Client: The target is a MoaD/ThiS family protein, with this sequence: MMRIILNAFSFLRDTLRLQGIEPIEAPMEITPPCDVHTLIATLGLKPEEVEAVFINRVVMPKETLLKDNDRVALLPPGTPGSYRLMLGIKDASGA

The starting nanobody is: EVQLVESGGGVVQPGGSLRLSCAASGSTFIPDLMAWYRQAPGKQRELVALIRISGISKSADSVKGRFTISRVNAKDTVYLQMNSLRPEDTALYYCYMENEKIWGADRYWGQGTLVTVSS

In silico complex, binder last:
């Protein structure tokens, strides 16, 4: 088992809360090996519900294997640009 | 300091109705999210319903069709209309408000208002 810190934003917070999953700065145990696709499925989320993934504040592909103590942030489609700027995050297009 | 002030709890018979309200005081803001949670004795606190600043709302399956959440942004106030109450709805109901931050959120909880449904 390894542990990550889960963050979800915007409407993903709502979805996770309704499932009884804490969406903010939440420790979570996972079974390695686990990529982000597997994490999304484990959380009961559809792939299209997650537009972007940040691992340790860096935009990463969903194929990235998670490591112990990774801080993982999941962003849904339609997250406002000002919100992304406040997080210090640029999208994958290089903005 | 923002404080959440809840009201509207009480004792009702099964099938009855109650309306909970909760207002933020201290400073003017419009929370991104307002919600109601509940905790029955010996159980974990659970989300009952949430409503976003846009008016989009969601409810737990256990209360769908019976409970309605609403908000008045100008007053930083959230309501929970509870109809067709059942004994299993007996719980301490907490108001919750949230503003998203860079990592995490500013989160505010009320003290809770007791709802008892018994014959």
């Amino acid at each position: 088992m390894m542990r990550i810190i889960l963050n979800a934003f915007s409407f993903l917070r709502d979805t996770l809360r309704l499932q009884g999953i804490e969406p903010i700065e939440a420790p979570m145990e996972i079974t390695p090996p686990c990529d982000v696709h597997t994490l999304i499925a484990t959380l009961g989320l559809k792939p299209e519900e997650v537009e972007a993934v940040f691992i340790n504040r860096v935009v990463m592909p969903k194929e990235t294997l998670l490591k112990d103590n990774d801080r993982v942030a999941l962003l849904p489609p339609g997250t406002p640009g000002s919100y992304r700027l406040m997080l210090g995050i640029k999208d994958a297009s290089g903005a | 300091e923002v404080q959440l002030v809840e009201s509207g709890g009480g004792v009702v018979q099964p099938g009855g109705s109650l309306r909970l309200s909760c207002a933020a005081s201290g400073s003017t803001f419009i929370p991104d999210l307002m919600a109601w949670y509940r905790q029955a004795p010996g159980k974990q606190r659970e989300l009952v319903a949430l409503i976003r600043i846009s008016g989009i709302s969601k409810s737990a399956d256990s209360v769908k069709g019976r409970f309605t959440i609403s908000r008045v942004n100008a007053k930083d106030t959230v309501y929970l209309q509870m109809n067709s109450l059942r004994p299993e709805d007996t719980a301490l109901y907490y108001c919750y408000m949230e503003n998203e931050k860079i990592w995490g959120a500013d989160r505010y909880w009320g003290q809770g208002t007791l709802v008892t449904v018994s014959s």

Consultant: The structures and changes in binding discussed here are all computed predictions, not measurements.

Client: Numbering sequentially along the nanobody, what comes of mutating arginine 52 to proline and arginine 107 to valine?

Consultant: The mutant ranks lower. In CDR2, Arg52 forms a salt bridge with target Asp14 and a hydrogen bond to the backbone of target Ser10. In CDR3, Arg107 pairs with target Glu22. Neither replacement can keep those bonds, though no reliable pose emerges to show which loss matters.

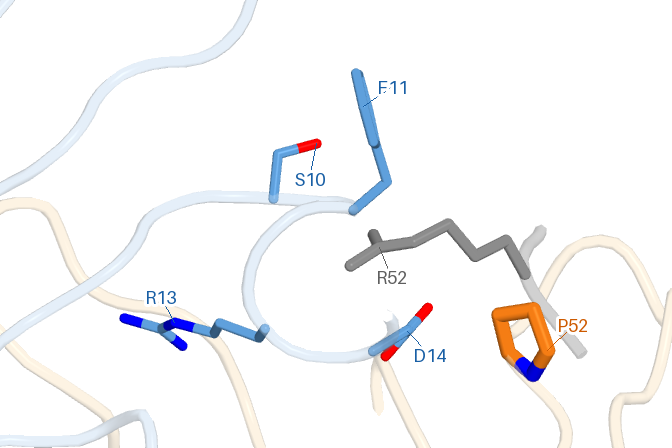
Arginine 52 to proline near target Ser10 and Asp14, with the old side chain gray, the new one orange and target residues blue. The close-ups each come from a single predicted structure, whose polar contacts are dashed; some don't hold up in repeat predictions, and the text doesn't count them.

Client: And leucine 50 to lysine with isoleucine 102 to phenylalanine?

Consultant: That is predicted to diminish binding. Leu50 in CDR2 rests against target Asp14, while Ile102 in CDR3 grazes target Phe9, Met86 and Leu87. The added charge or the bulky ring may fit poorly, but the mutant's placement is uncertain.

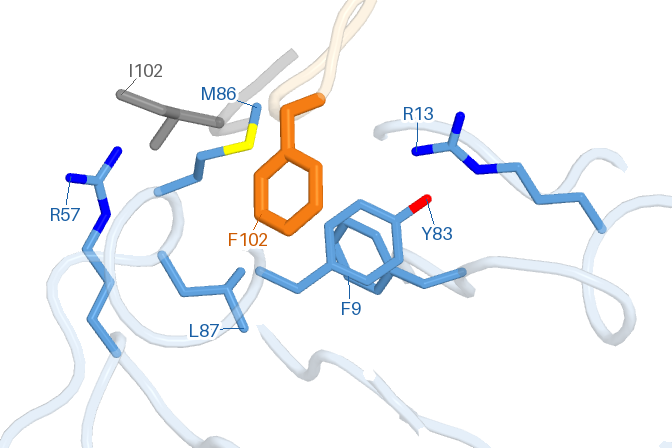
Isoleucine 102 to phenylalanine, with target Phe9, Met86 and Leu87.

Client: What about isoleucine 102 to leucine and arginine 107 to glutamate?

Consultant: The rank is about the same. Leu102 sits more snugly against target Tyr83, Met86 and Leu87, while Glu107 replaces the salt bridge to target Glu22 with a meeting of like charges. The effects may cancel, or both may be small.

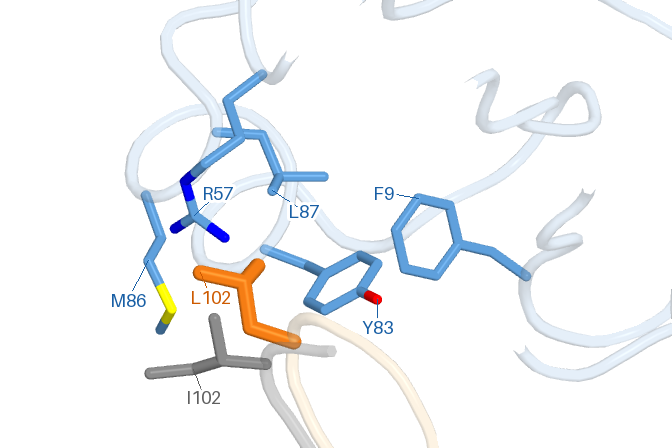
Isoleucine 102 to leucine, with target Tyr83, Met86 and Leu87.

Client: Suppose we change leucine 33 to lysine and serine 59 to threonine.

Consultant: The pair is predicted to be harmless, with no gain. Leu33 in CDR1 only skims target Asp14 and Arg17. Lysine pairs with the first but brings positive charge near the second, and the nanobody's Tyr96 loses its hydrogen bond to that arginine. Position 59 brushes target Leu18 either way.

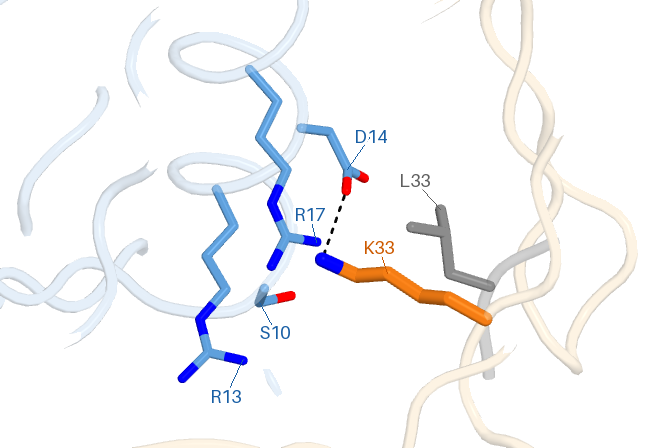
Leucine 33 to lysine, with target Asp14 and Arg17.

Client: How about leucine 33 to tryptophan, glutamate 98 to glutamine and alanine 105 to leucine?

Consultant: This is predicted to destabilize the complex greatly, leaving no dependable pose. Glu98 in CDR3 bridges Arg13 and Arg17 on a target helix, and neutral glutamine cannot form salt bridges. The other mutations add bulk beside those arginines, so crowding may contribute.

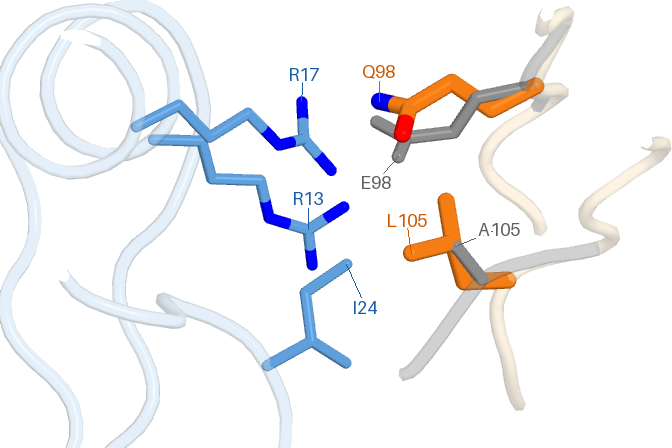
Glutamate 98 to glutamine and alanine 105 to leucine, laid onto the earlier pose, with target Arg13, Arg17 and Ile24.

Client: What happens with glutamate 98 to threonine and isoleucine 102 to threonine?

Consultant: The mutant is inferior by the score. Its geometry is unresolved, but it removes the charge facing target Arg13 and Arg17 and puts a polar group near the hydrophobic target Phe9 and Leu87. Either could be costly.

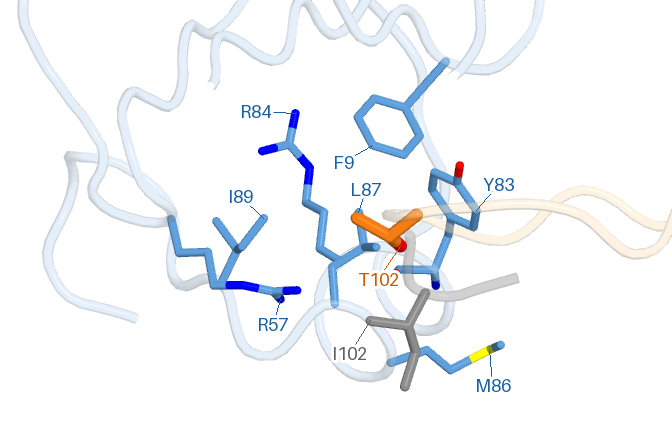
Isoleucine 102 to threonine, laid onto the earlier pose, with target Phe9, Met86 and Leu87.

Client: And phenylalanine 29 to serine with isoleucine 53 to arginine?

Consultant: Predicted binding is essentially unchanged. These positions, in CDR1 and CDR2, make no lasting contact with the target before or after, which may be why they tolerate such different chemistry.

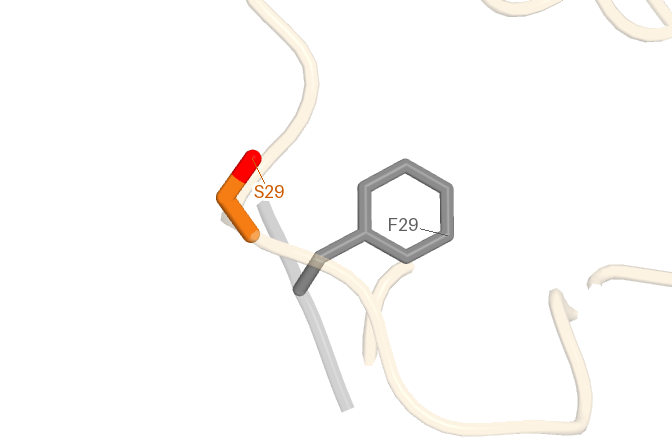
Phenylalanine 29 to serine, with no target residue close enough to draw.

Client: What of leucine 33 to phenylalanine and tyrosine 96 to tryptophan?

Consultant: Together they are predicted to be harmful. Tyr96, at the base of CDR3, gives up the hydroxyl group suited to bonding with target Arg17, and Leu33 also lies near that arginine. Two larger side chains might crowd it, though the pose is too uncertain to tell.

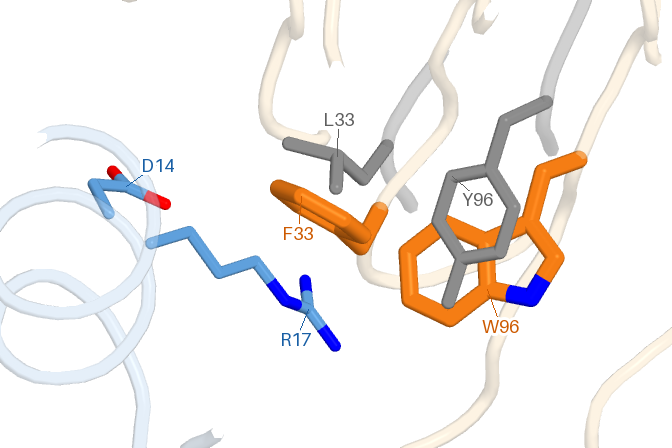
Leucine 33 to phenylalanine and tyrosine 96 to tryptophan, with target Asp14 and Arg17.

Client: Take arginine 52 to lysine, tyrosine 96 to asparagine and glutamate 100 to leucine.

Consultant: That ranks lower, with no trustworthy pose. The original residues all make hydrogen bonds: Arg52 and Glu100 to the backbone of target Ser10, Glu100 also to target Tyr83, and Tyr96 to target Arg17. Lysine keeps the charge but lacks arginine's broad bonding group, and leucine's side chain cannot hydrogen-bond, so this network probably weakens.

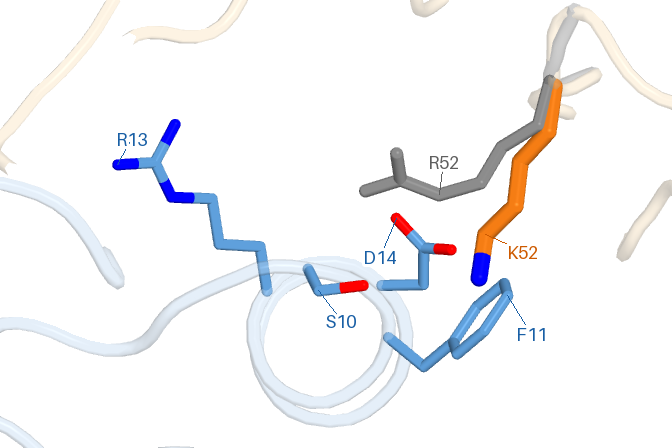
Arginine 52 to lysine, laid onto the earlier pose, with target Ser10 and Asp14.

Client: What about lysine 101 to tyrosine and tryptophan 103 to tyrosine?

Consultant: These CDR3 mutations are predicted to boost binding greatly, and the mutant becomes the baseline. Lys101 hardly reached target Leu87, whereas Tyr101 lies against target Arg84 and Gly88 and bonds through its backbone to target Arg13. Trp103 rested on target Asn7, Arg57 and Ala73. Tyr103 keeps the latter two, adds target Phe54, Arg71, Gly88 and Ile89, and hydrogen-bonds to the backbones of target Arg57 and Arg71.

The nanobody's Asp32 also gains a salt bridge with target Arg84. Tyrosine's ring and hydroxyl seem to suit this partly polar surface, though the two mutations' contributions cannot be separated.

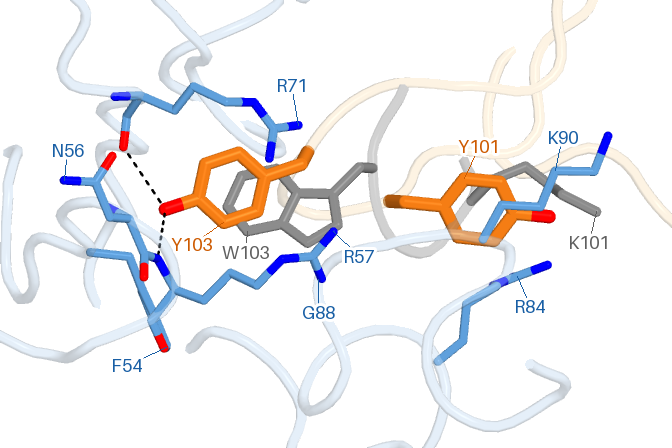
Tryptophan 103 to tyrosine and lysine 101 to tyrosine, with target Phe54, Arg57, Arg71 and Arg84.

Client: From there, what about tyrosine 103 to isoleucine, glycine 104 to aspartate and arginine 107 to valine?

Consultant: The mutant ranks far lower and cannot be placed reliably. It loses the ring and hydroxyl of Tyr103 and the pairing of Arg107 with target Glu22. Gly104 bonds through its backbone to target Asn7 and Arg13, a close approach that a side chain might obstruct.

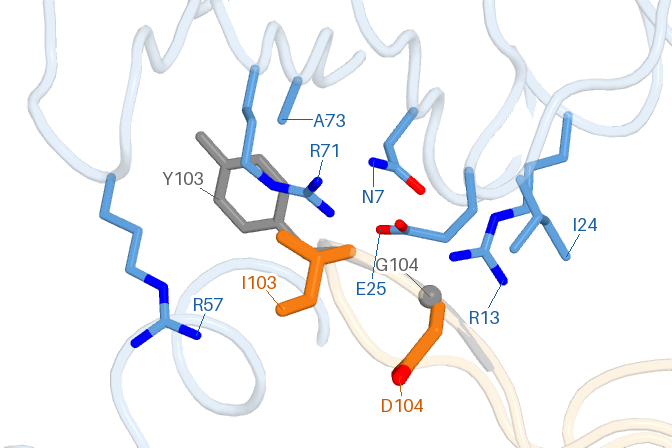
Tyrosine 103 to isoleucine and glycine 104 to aspartate, with target Asn7, Arg13 and Arg57.

Client: And tyrosine 101 to glutamine, isoleucine 102 to serine and arginine 107 to histidine?

Consultant: A large drop in binding is predicted. In the baseline, Ile102 nestles among target Phe9, Phe54, Leu75 and Leu85, a hydrophobic patch that small, polar serine would cover poorly. The Tyr101 ring goes too, and probably the salt bridge to target Glu22. With no credible pose, the cause stays open.

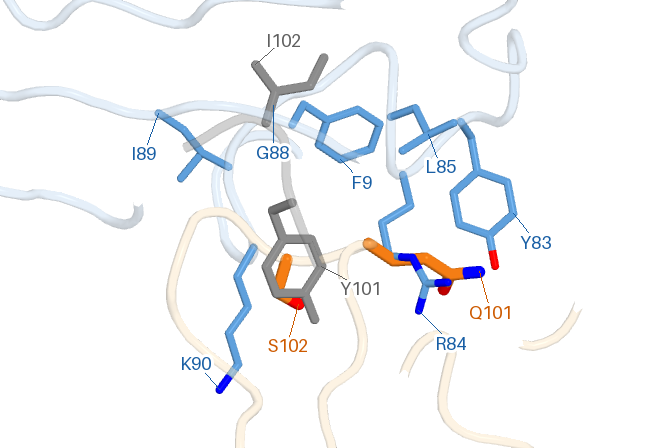
Isoleucine 102 to serine and tyrosine 101 to glutamine, laid onto the earlier pose, with target Phe9, Arg84 and Leu85.

Client: How does lysine 58 to leucine fare with isoleucine 102 to glycine?

Consultant: It is far inferior by the score. Leu58 in CDR2 keeps contact with target Leu18 and adds Asp14, but Gly102 leaves the hydrophobic patch almost untouched. The nanobody's salt bridges from Asp32 to target Arg84 and Glu98 to target Arg13 also vanish, suggesting that Ile102 helps seat the loop.

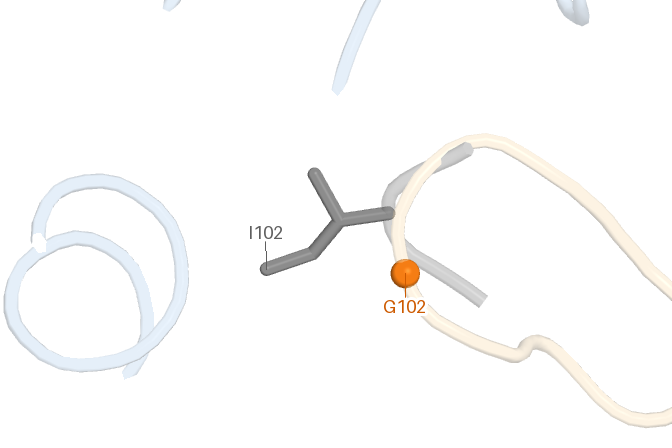
Isoleucine 102 to glycine, with the old binder laid onto the new pose and no target residue close enough to draw.

Client: What about isoleucine 53 to arginine, serine 57 to threonine and tyrosine 96 to glutamine?

Consultant: The trio is predicted to stabilize the complex and is carried into the baseline. None of the new side chains steadily touches the target, and position 96 loses its bond to target Arg17. The backbone of Ile102 gains a hydrogen bond to target Arg13, but Tyr103 loses those to target Arg57 and Arg71, and Gly104 its bond to target Asn7. The contacts do not explain the gain.

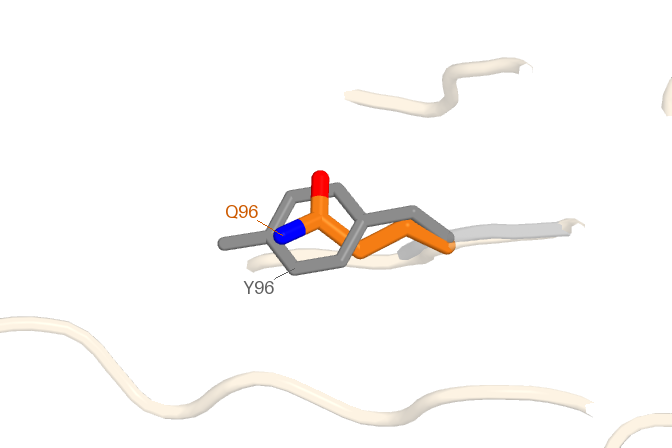
Tyrosine 96 to glutamine, with the old binder laid onto the new pose and no target residue close enough to draw.

Client: And phenylalanine 29 to serine with proline 31 to phenylalanine?

Consultant: This ranks lower. Neither CDR1 position has a persistent target contact, before or after. Losing a rigid proline might alter the loop's shape, but that is conjecture.

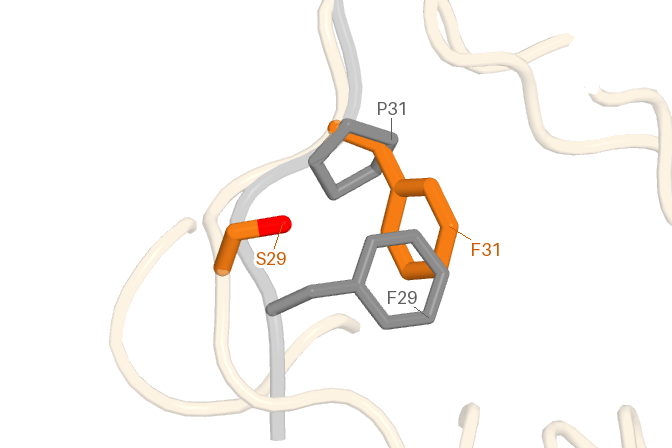
Phenylalanine 29 to serine and proline 31 to phenylalanine, with the old binder laid onto the new pose and no target residue near enough to draw.

Client: What comes of glutamate 100 to aspartate and tyrosine 103 to arginine?

Consultant: They are predicted to diminish binding sharply. Asp100 preserves the salt bridge that Glu100 now makes with target Arg13. Arg103, however, trades packing against target Asn7 for a positive charge beside target Arg57, making repulsion the likelier explanation.

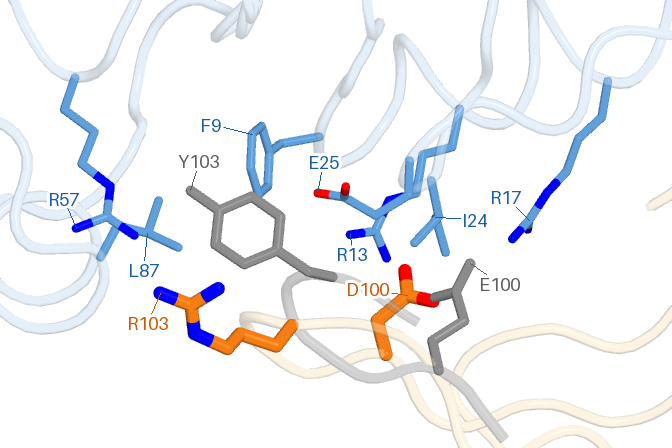
Tyrosine 103 to arginine and glutamate 100 to aspartate, with target Arg13 and Arg57.

Client: How about phenylalanine 29 to serine and isoleucine 30 to threonine?

Consultant: The mutant is superior by the score and becomes the baseline. Both CDR1 side chains turn from hydrophobic to small and polar, but neither old nor new ones engage the target steadily, so any benefit is presumably indirect. Ser29 brought no gain with its earlier partners, so it cannot take the credit alone.

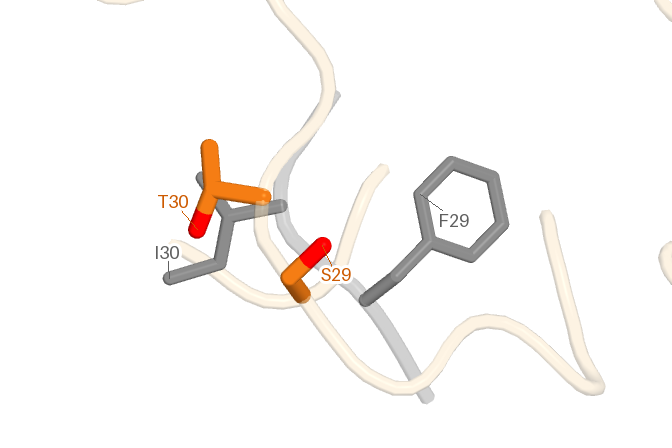
Phenylalanine 29 to serine and isoleucine 30 to threonine, with the old binder laid onto the new pose and no target residue near enough to draw.

Client: Consider serine 59 to histidine, glutamate 98 to aspartate and aspartate 106 to glutamate.

Consultant: That is predicted to be very harmful. Asp98 keeps the charge but is one carbon shorter, and merely grazes target Arg17 where Glu98 bridged both Arg13 and Arg17. The nanobody shifts, and its Arg52 loses hold of target Ser10 and Phe11. Contacts at 59 and 106 stay faint or absent, so reach at 98 seems to matter.

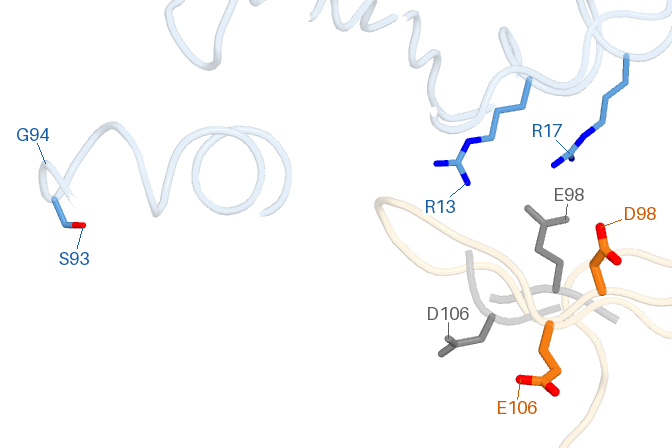
Glutamate 98 to aspartate and aspartate 106 to glutamate, with target Arg13 and Arg17.

Client: And serine 59 to tyrosine with glutamate 98 to tryptophan?

Consultant: It ranks far lower. Tyr59 still only brushes target Leu18, while Trp98 leans on target Arg17 but forfeits both salt bridges. The pose moves and Ile102 leaves target Leu75. Glu100 picks up target Arg17, apparently without compensating.

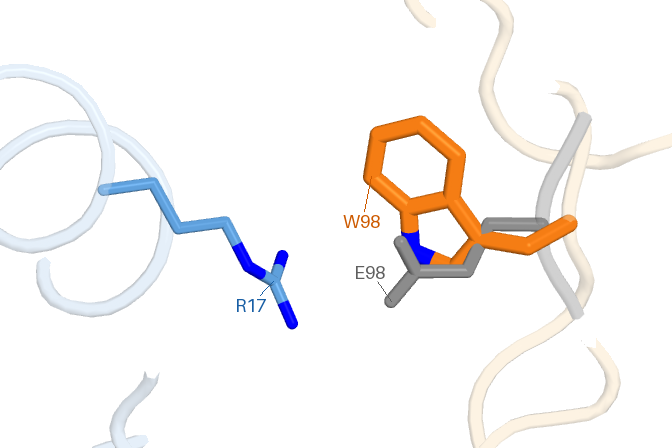
Glutamate 98 to tryptophan, with the old binder laid onto the new pose and target Arg17 drawn.

Client: Which design comes out best, and what does this target want?

Consultant: The best carries Ser29, Thr30, Arg53, Thr57, Gln96, Tyr101 and Tyr103, and ranks far above the start, with a confidently predicted interface: EVQLVESGGGVVQPGGSLRLSCAASGSTSTPDLMAWYRQAPGKQRELVALIRRSGITKSADSVKGRFTISRVNAKDTVYLQMNSLRPEDTALYYCQMENEYIYGADRYWGQGTLVTVSS

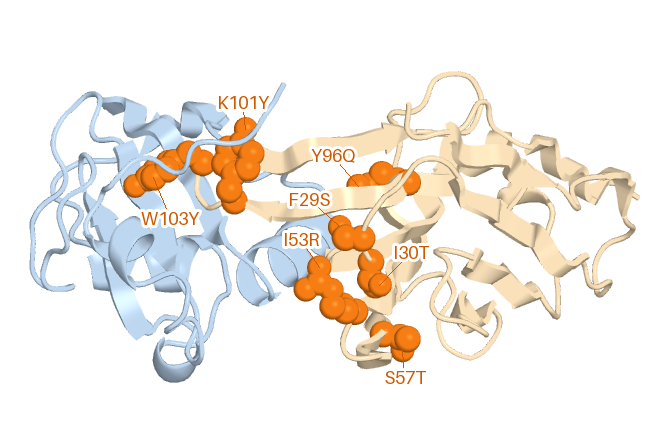
The whole final complex, with the target pale blue, the nanobody pale orange and side chains that differ from the start as orange spheres.

Consultant: The predictions favor a nanobody that matches the charges on the target's helix. Glu98 bridges target Arg13 and Arg17, and every mutant replacing it ranks lower, though always alongside other mutations. Glu100 and the backbones of Tyr101, Ile102 and Gly104 also hold target Arg13. Arg52 engages target Asp14 and Ser10, while the nanobody's Leu47, Leu50 and Ile56 pack around the helix.

On the target's strands, they favor an aliphatic residue at 102 against target Phe9 and Leu75, and tyrosine at 103 against target Asn7, Arg57, Arg71 and Ala73, together with Tyr101. Small polar residues at 29 and 30 are favored as a pair, while the bonds from positions 96 and 107 appear more negotiable.

The predictions argue against shortening or neutralizing Glu98, replacing Arg52, making position 102 tiny or polar, and putting positive charge at 103.